# Point mutations in a minibinder against an aldehyde-activating protein

The target was the aldehyde-activating protein from Hyphomonadaceae.

Target sequence: MAKGQCLCGALSFEVEGDPLWSAICHCESCRRATSSPFTAFVGFSRDSVRWTGDTPASYAHSEKAERLFCKKCGSQIAYMSNSRTDQIDLYTASFEDPNAFAPTKTAFREEALSFIHAIPNLPDWN

Starting binder sequence: GALRIVDESIRAARRIIRKPTKDNMDDFLFSIEQLEEIAEEEGLEGNEYYRRVISMARAAIREGGFPTREEFEEIYDLLRALRRDVRRQ

Backbone model:
Amino acid sequence: MAKGQCLCGALSFEVEGDPLWSAICHCESCRRATSSPFTAFVGFSRDSVRWTGDTPASYAHSEKAERLFCKKCGSQIAYMSNSRTDQIDLYTASFEDPNAFAPTKTAFREEALSFIHAIPNLPDWN
Amino acid sequence: GALRIVDESIRAARRIIRKPTKDNMDDFLFSIEQLEEIAEEEGLEGNEYYRRVISMARAAIREGGFPTREEFEEIYDLLRALRRDVRRQ
């Protein structure tokens, strides 16, 4: 059983079982939804997830998918597609231990921001 | 009808070619599911273009990924050919 939550803690979740997949996403839609240079998702069966705390709010960019977030603090928590109706895509960073879900694939690699490749060599600010 | 769903799939493929996003990809996959649902009734299962489109889309889904931009350009051309066959029926 793994756990996760939004920034403020009002929205939280528990998952049982193994992830179906784990991936980095470089697409612009996910970058804009999170204001982040890239995102990471862990795929689970929808039946594996239990919301603990507040029920997530929803935003549907199209009729085919929706993004779930905390209505109190705005944290993006999940993506749900009508084409993959048995799955839920949980943002890796929302887990208590995100390192337990290291990505094994990259989606939309050609859309990656060019500076992603420089990250390992950037000097420390602090 | 079949023509409408094929047209929707063409538009979805073109959107991905122009802007590959998770949302546009899932829109395309939805249109493919609709196409599969009507394929037997509309006589599409034997059509070579239909089968190639489905094969390419399903292979990507099995791998937990999505077709590449180059694969979507091919899918787009195959869907246009399928539309031509559907119009002739």

All structures were computed models of the complex, and all binding outcomes were predicted from them rather than measured.

## Step 1: Pro20His

The modelled complex suggested that Pro20His loosened binding relative to the starting design. The binder's loop proline had rested against target Phe108 and Glu111, whereas the histidine variant could not be placed reliably. A compact ring that restrains the backbone may have suited this loop better than a larger aromatic one. The starting design remained the incumbent, the best design so far.

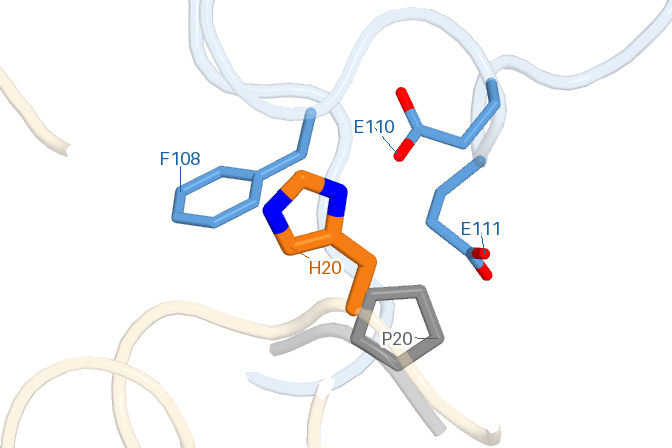
Pro20His beside target Phe108, Glu110 and Glu111, with the old side chain in gray, the new one in orange and target residues in blue. Each close-up shows one of several predicted models, with close polar atoms joined by dashes; the text follows the consensus of the predictions, so the two can differ.

## Step 2: Lys22Leu

With Lys22Leu in the sequence, predicted affinity was essentially unchanged. In the binder's second helix, Lys22 had lain against target Cys30, Phe41 and Tyr79, forming a salt bridge with Asp89 close to the like charge of Arg84. Leucine preserved the packing while removing both attraction and repulsion, which may have offset each other. Hydrogen bonds to target Ser29 and Lys105 appeared elsewhere, but the mutation was not kept.

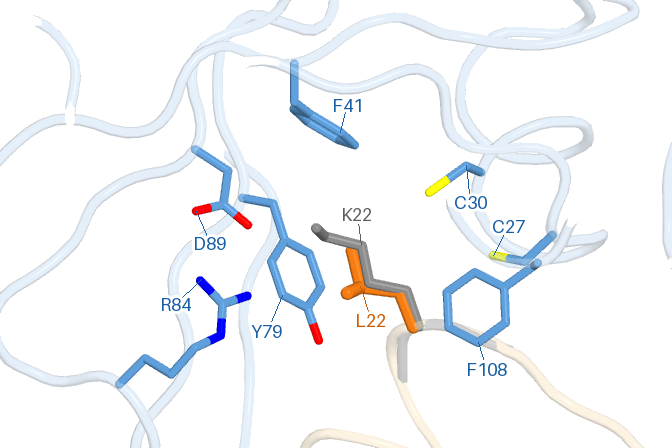
Lys22Leu among target Cys30, Phe41, Tyr79, Arg84 and Asp89.

## Step 3: Lys22Pro

Carrying Lys22Pro, the binder was expected to attach less firmly. No dependable binding geometry emerged, so the fate of the lysine's contacts was unknown. Proline lacks a backbone amide hydrogen and has little reach, and it may have distorted the helix or left target Phe41 and Tyr79 uncovered. Lysine was retained.

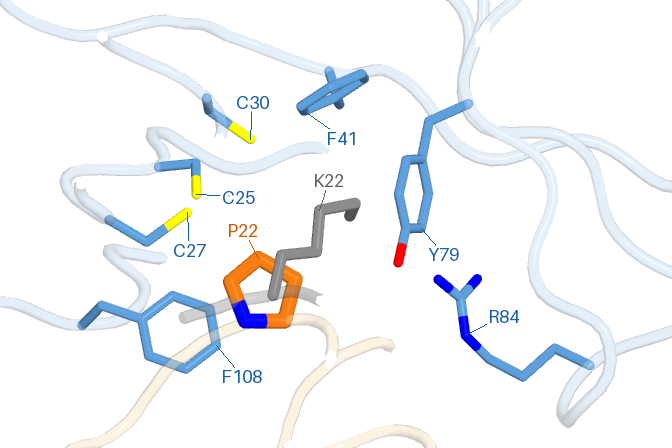
Lys22Pro near target Cys27, Cys30, Phe41 and Tyr79.

## Step 4: Pro67Gly

The Pro67Gly mutant looked like a large improvement in predicted binding and became the incumbent. This loop proline had made no lasting target contact, and glycine only grazed target Thr106 and Phe108.

The larger changes lay elsewhere. The backbone of binder Ile61 gained a hydrogen bond to target Gln87, binder Glu63 formed a salt bridge with target Lys105, and binder Phe72 replaced Phe66 against target Phe108. Binder Glu33 lost contact with target Ser83. A more flexible loop plausibly let the neighbouring segments settle onto the target.

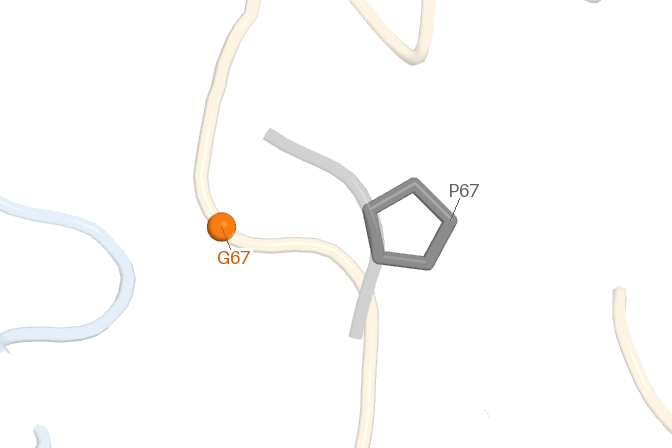
Pro67Gly, with the earlier binder superimposed on the new pose and no target residue near enough to draw.

## Step 5: Lys22Asn

For the Lys22Asn variant, predicted affinity fell sharply relative to the incumbent, and it was discarded. The lysine's packing against target Cys30, Phe41 and Tyr79 gave way to an uncertain placement. Since leucine had been tolerated, the likelier problem was not the lost charge but asparagine's small nonpolar surface and weaker preference for helices.

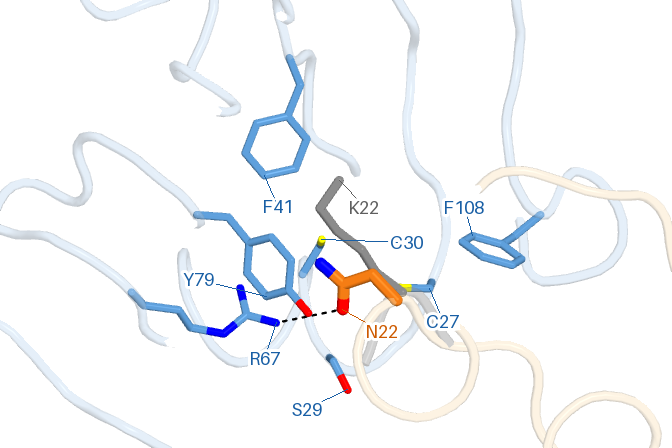
Lys22Asn with target Cys30, Phe41, Arg67 and Tyr79.

## Step 6: Glu63Asp

As far as predicted binding went, Glu63Asp was detrimental and was not adopted. Either acid at this position in the binder's third helix formed a salt bridge with target Lys105. Elsewhere, binder Phe72 left target Phe108, binder Phe66 met target Ala107 and Phe108, and binder Glu33 returned to target Ser83. Holding the bridge with a shorter side chain may have partly undone the rearrangement that accompanied Pro67Gly.

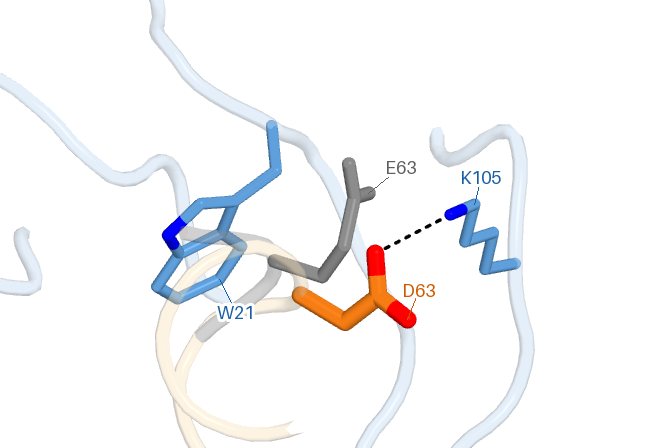
Glu63Asp beside target Trp21 and Lys105.

## Step 7: Lys22Pro

Modelling suggested that Lys22Pro, now made in the Pro67Gly background, greatly loosened binding. The incumbent's lysine still reached target Cys30, Phe41, Tyr79 and Asp89, while the proline variant again had no trustworthy placement. This agreed with a need for an extended, helix-compatible side chain, and the incumbent stood.

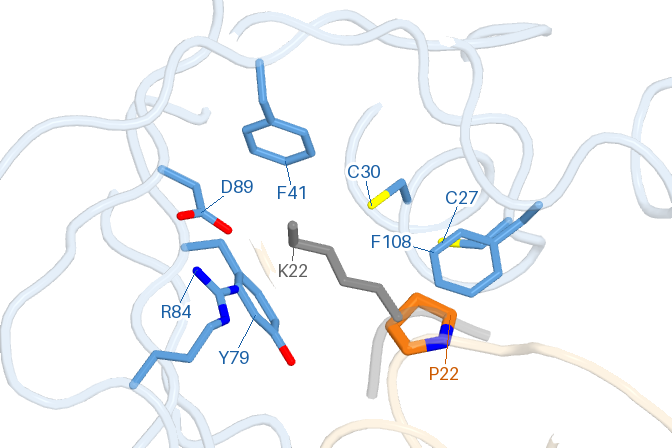
Lys22Pro among target Cys30, Phe41, Tyr79, Arg84 and Asp89.

## Step 8: Asp26Trp

Once Asp26Trp was introduced, computed affinity was far lower. From the binder's second helix, Asp26 had hydrogen-bonded to target Tyr79, Ser81 and Ser83 and paired with the charge of Arg84. The variant's position on the target remained unresolved, but a bulky, neutral indole was presumably a poor substitute for a carboxylate surrounded by hydrogen-bond donors. Aspartate stayed.

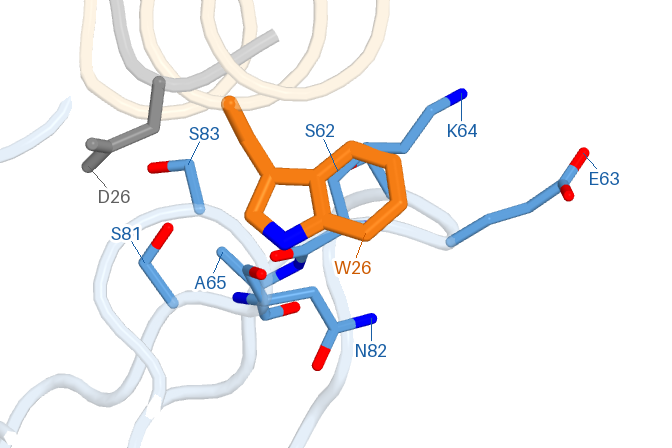
The Asp26Trp variant overlaid on the earlier design's pose, near target Lys64, Ser81, Asn82 and Ser83.

## Step 9: Ile16Leu

With Ile16Leu, the binder was predicted to attach more firmly, and the mutation joined Pro67Gly in the incumbent. Neither side chain at this site in the first helix made sustained target contact. Elsewhere, binder Phe66 reached target Trp21, while target Ser83 gained contact with binder Glu33 and a backbone hydrogen bond with binder Asp26.

In exchange, binder Lys19 lost its salt bridge to target Glu28, and binder Asp26 and Phe72 lost their packing against target Tyr79 and Phe108, respectively. These mixed changes did not clearly explain the gain, which may have arisen within the binder's fold.

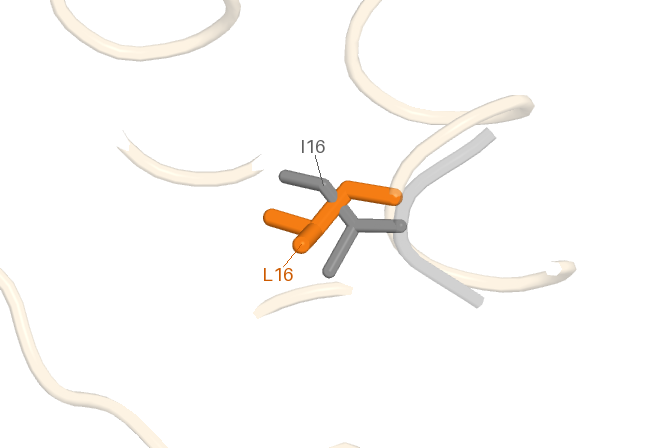
Ile16Leu, with no target residue close enough to show.

## Step 10: Thr21Asn

The Thr21Asn mutant looked like a setback for predicted binding and was dropped. The binder's loop threonine had touched target Cys27 and Ser29, whereas asparagine kept only Cys27. A new hydrogen bond between binder Asp23 and target Tyr79 apparently did not compensate, suggesting that threonine's compact, branched shape fitted this surface better.

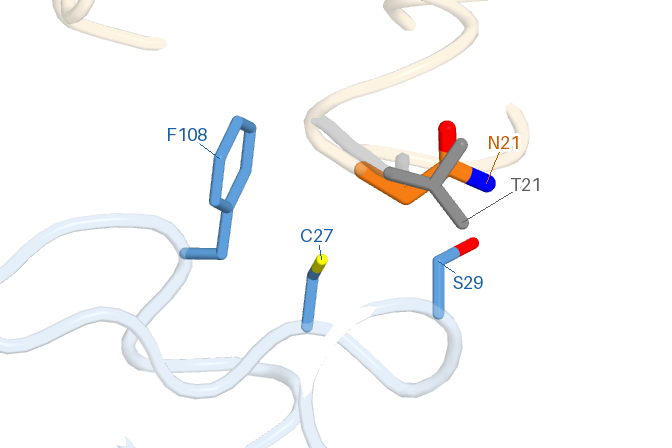
Thr21Asn beside target Cys27, Ser29 and Phe108.

## Step 11: Gly64Glu

For the Gly64Glu variant, computed affinity fell steeply. The backbone of this loop glycine had hydrogen-bonded to target Arg84; glutamate lost that bond and lay against target Trp21 and Lys105 instead. Although binder Lys19 and Asp26 recovered earlier contacts, binder Met25 left target Phe108, and the interactions gained at target Ser83 in step 9 disappeared. The loop may have depended on a backbone shape that glycine adopts most easily. Glycine was retained.

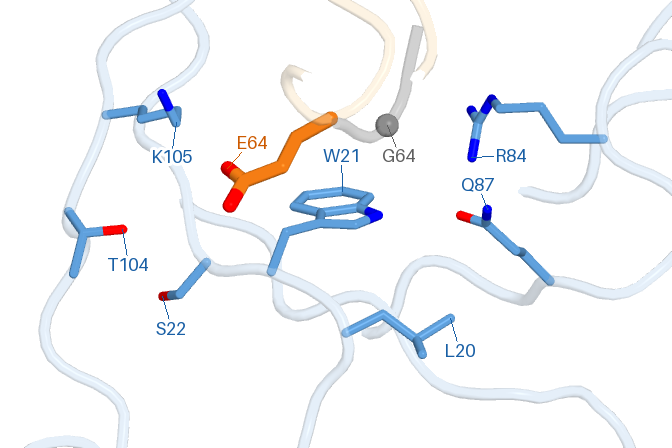
Gly64Glu among target Trp21, Arg84, Gln87 and Lys105.

## Step 12: Glu63Met

In terms of predicted binding, Glu63Met was roughly neutral and was not carried forward. Methionine replaced the salt bridge to target Lys105 with packing against the same residue. Among other shifts, binder Phe72 displaced Met25 as a partner of target Phe108. Because methionine was tolerated whereas aspartate had fared worse, reach appeared to matter more here than charge.

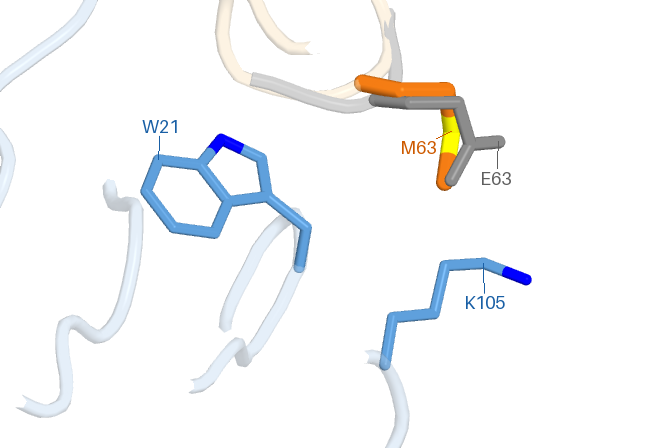
Glu63Met next to target Trp21 and Lys105.

## Step 13: Phe72Ile

The modelled complex suggested that Phe72Ile did not appreciably change binding. By this stage Phe72, in the binder's fourth helix, only brushed target Phe108, and isoleucine made no persistent contact. Binder Phe66 also lost its packing against target Trp21, Ala23 and Ala107, implying that those contacts contributed little or were offset. The incumbent was unchanged.

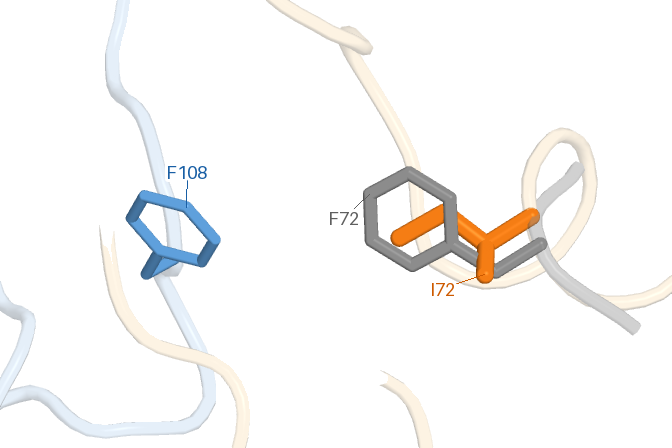
Phe72Ile near target Phe108.

## Step 14: Pro20Phe

With Pro20Phe in place, expected affinity was lower. Phenylalanine kept the proline's contacts with target Phe108 and Glu111, and binder Lys22 also reached that target phenylalanine, so lost contacts could not explain the decline. Together with Pro20His, the result pointed to a preference for proline's small size or rigidity. Proline stayed.

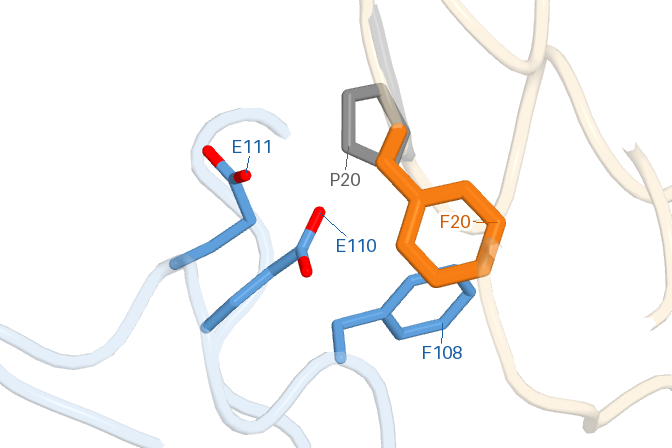
Pro20Phe beside target Phe108, Glu110 and Glu111.

## Step 15: Gly65Trp

Carrying Gly65Trp, the binder was predicted to hold the target less firmly. The loop glycine had only skimmed target Arg84. Tryptophan lay against target Ala107 and Phe108, and binder Lys19 regained its bridge to target Glu28, but binder Phe66 lost target Trp21. Accommodating the large ring may have cost the loop more than the new packing returned. The mutation was set aside.

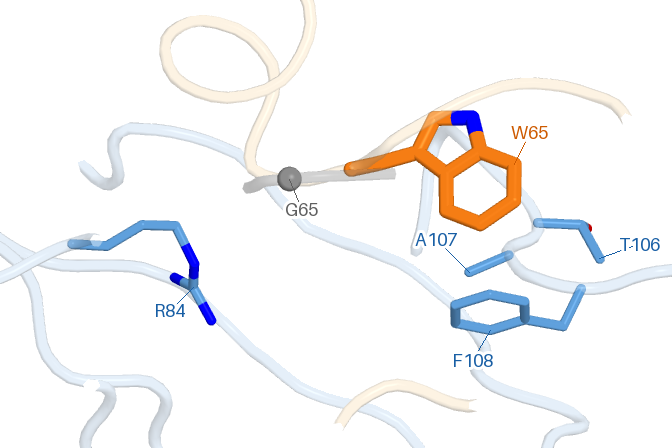
Gly65Trp with target Arg84, Thr106, Ala107 and Phe108.

## Step 16: Asp26Tyr

The Asp26Tyr mutant looked like a major loss in predicted affinity and was rejected. Tyrosine lay against target Tyr79, Ser81 and Arg84, hydrogen-bonded to the arginine and kept the backbone bond to target Ser83. However, the aspartate's salt bridge and its side-chain hydrogen bonds to target Tyr79, Ser81 and Ser83 were gone. As with tryptophan, aromatic bulk seemed unable to replace a small, charged acceptor.

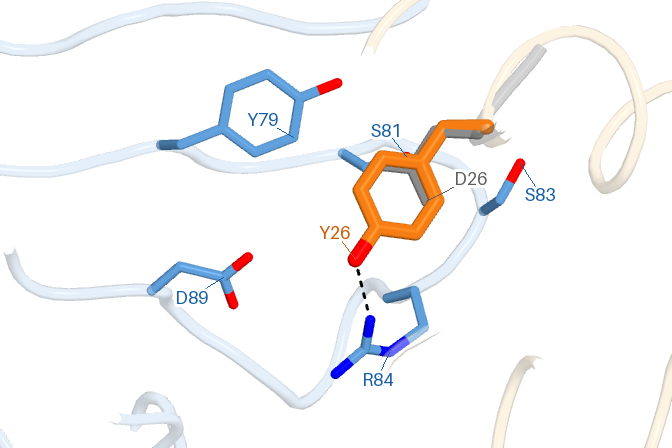
Asp26Tyr among target Tyr79, Ser81, Ser83 and Arg84.

## Step 17: Glu33Asn

For the Glu33Asn variant, predicted affinity rose, and the mutation entered the incumbent alongside Ile16Leu/Pro67Gly. Glutamate, in the binder's second helix, had simply rested against target Ser83, whereas asparagine hydrogen-bonded to that residue's backbone. The shorter, neutral amide probably matched this target loop better, even though binder Asp26 gave up its backbone hydrogen bond to the same serine.

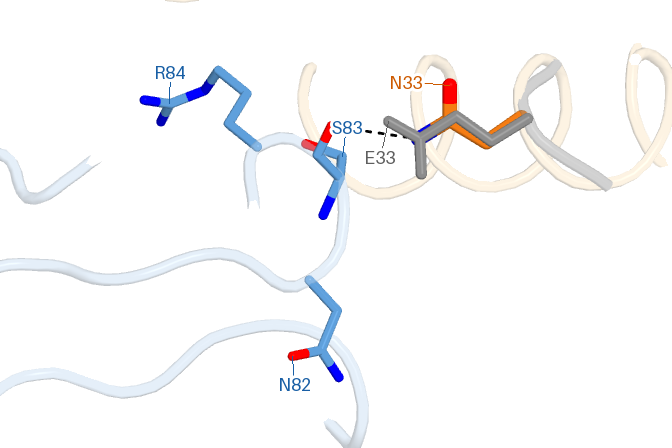
Glu33Asn beside target Asn82, Ser83 and Arg84.

## Step 18: Phe30Tyr

As far as modelled binding went, Phe30Tyr was about neutral. Both rings extended from the binder's second helix onto target Lys64, Asn82 and Ser83, and the added hydroxyl made no new hydrogen bond to the target. The shared aromatic surface presumably supplied the interaction, and phenylalanine was kept.

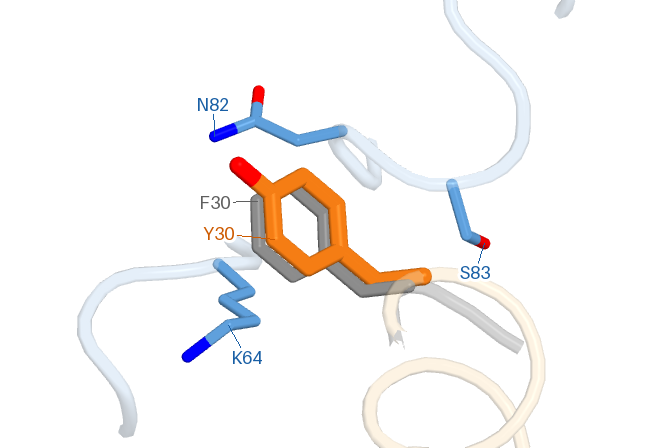
Phe30Tyr with target Lys64, Asn82 and Ser83.

## Step 19: Ile61Asp

The modelled complex suggested that Ile61Asp loosened binding severely, and it was not adopted. Like isoleucine, aspartate lay against target Arg84 and kept the backbone hydrogen bond to target Gln87. Only the contact between binder Met25 and target Phe108 was lost, which hardly explained so large an effect. Replacing a hydrophobic side chain with a charged one may have destabilized the binder's third helix or its packing.

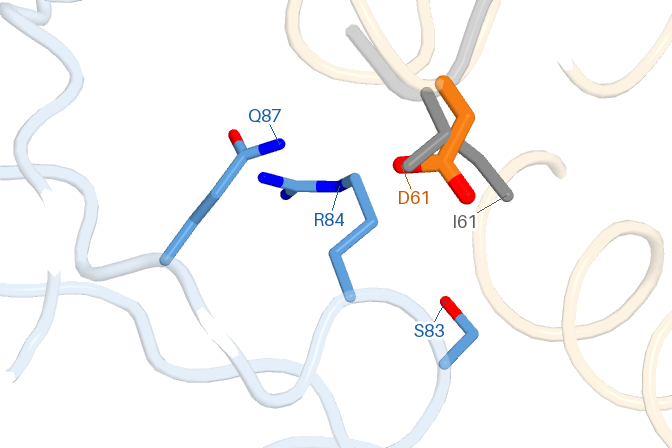
Ile61Asp near target Ser83, Arg84 and Gln87.

## The Ile16Leu/Glu33Asn/Pro67Gly design

The best design overall carried Ile16Leu/Glu33Asn/Pro67Gly. It was predicted to bind far better than the starting design, and its interface was modelled with confidence.

Final binder sequence: GALRIVDESIRAARRLIRKPTKDNMDDFLFSINQLEEIAEEEGLEGNEYYRRVISMARAAIREGGFGTREEFEEIYDLLRALRRDVRRQ

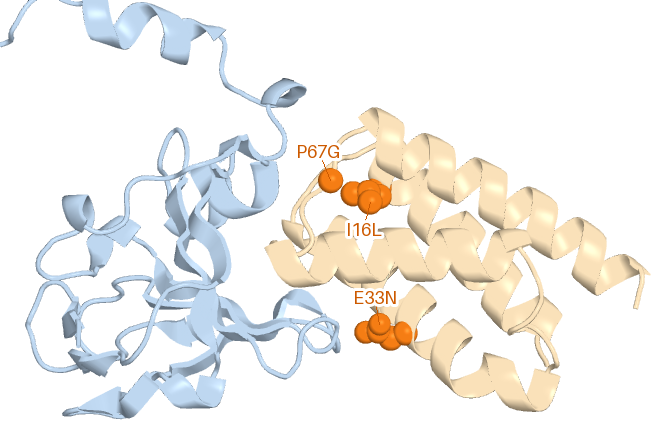
The whole final complex, with the target in pale blue, the binder in pale orange and the side chains changed by Ile16Leu/Glu33Asn/Pro67Gly as orange spheres.

## What the predictions favored

The predictions favored an interface centred on the binder's second helix. Asp26 supplied a small carboxylate to target Tyr79, Ser81, Ser83 and Arg84. Binder position 22 called for aliphatic surface, from lysine or leucine, against target Cys30, Phe41 and Tyr79. Phenylalanine and tyrosine served equally at position 30, and asparagine at position 33 offered a hydrogen bond to the target backbone.

On one flank, the compact binder residues Pro20 and Thr21 outperformed their replacements. On the other, the predictions favored hydrophobic Ile61, a long side chain at binder position 63 to reach target Lys105, and glycines at binder positions 64, 65 and 67. These surrounded Phe66, which in the final model lay against target Trp21, Ala23, Ala107 and Phe108. Away from the interface, leucine was preferred to isoleucine at binder position 16.

The binder changes to avoid, by these predictions, were aromatic rings at positions 20 and 26, proline or asparagine at 22, asparagine at 21, aspartate at 61 or 63, and large or rigid residues in place of the loop glycines. Added bulk often made new contacts without improving predicted affinity.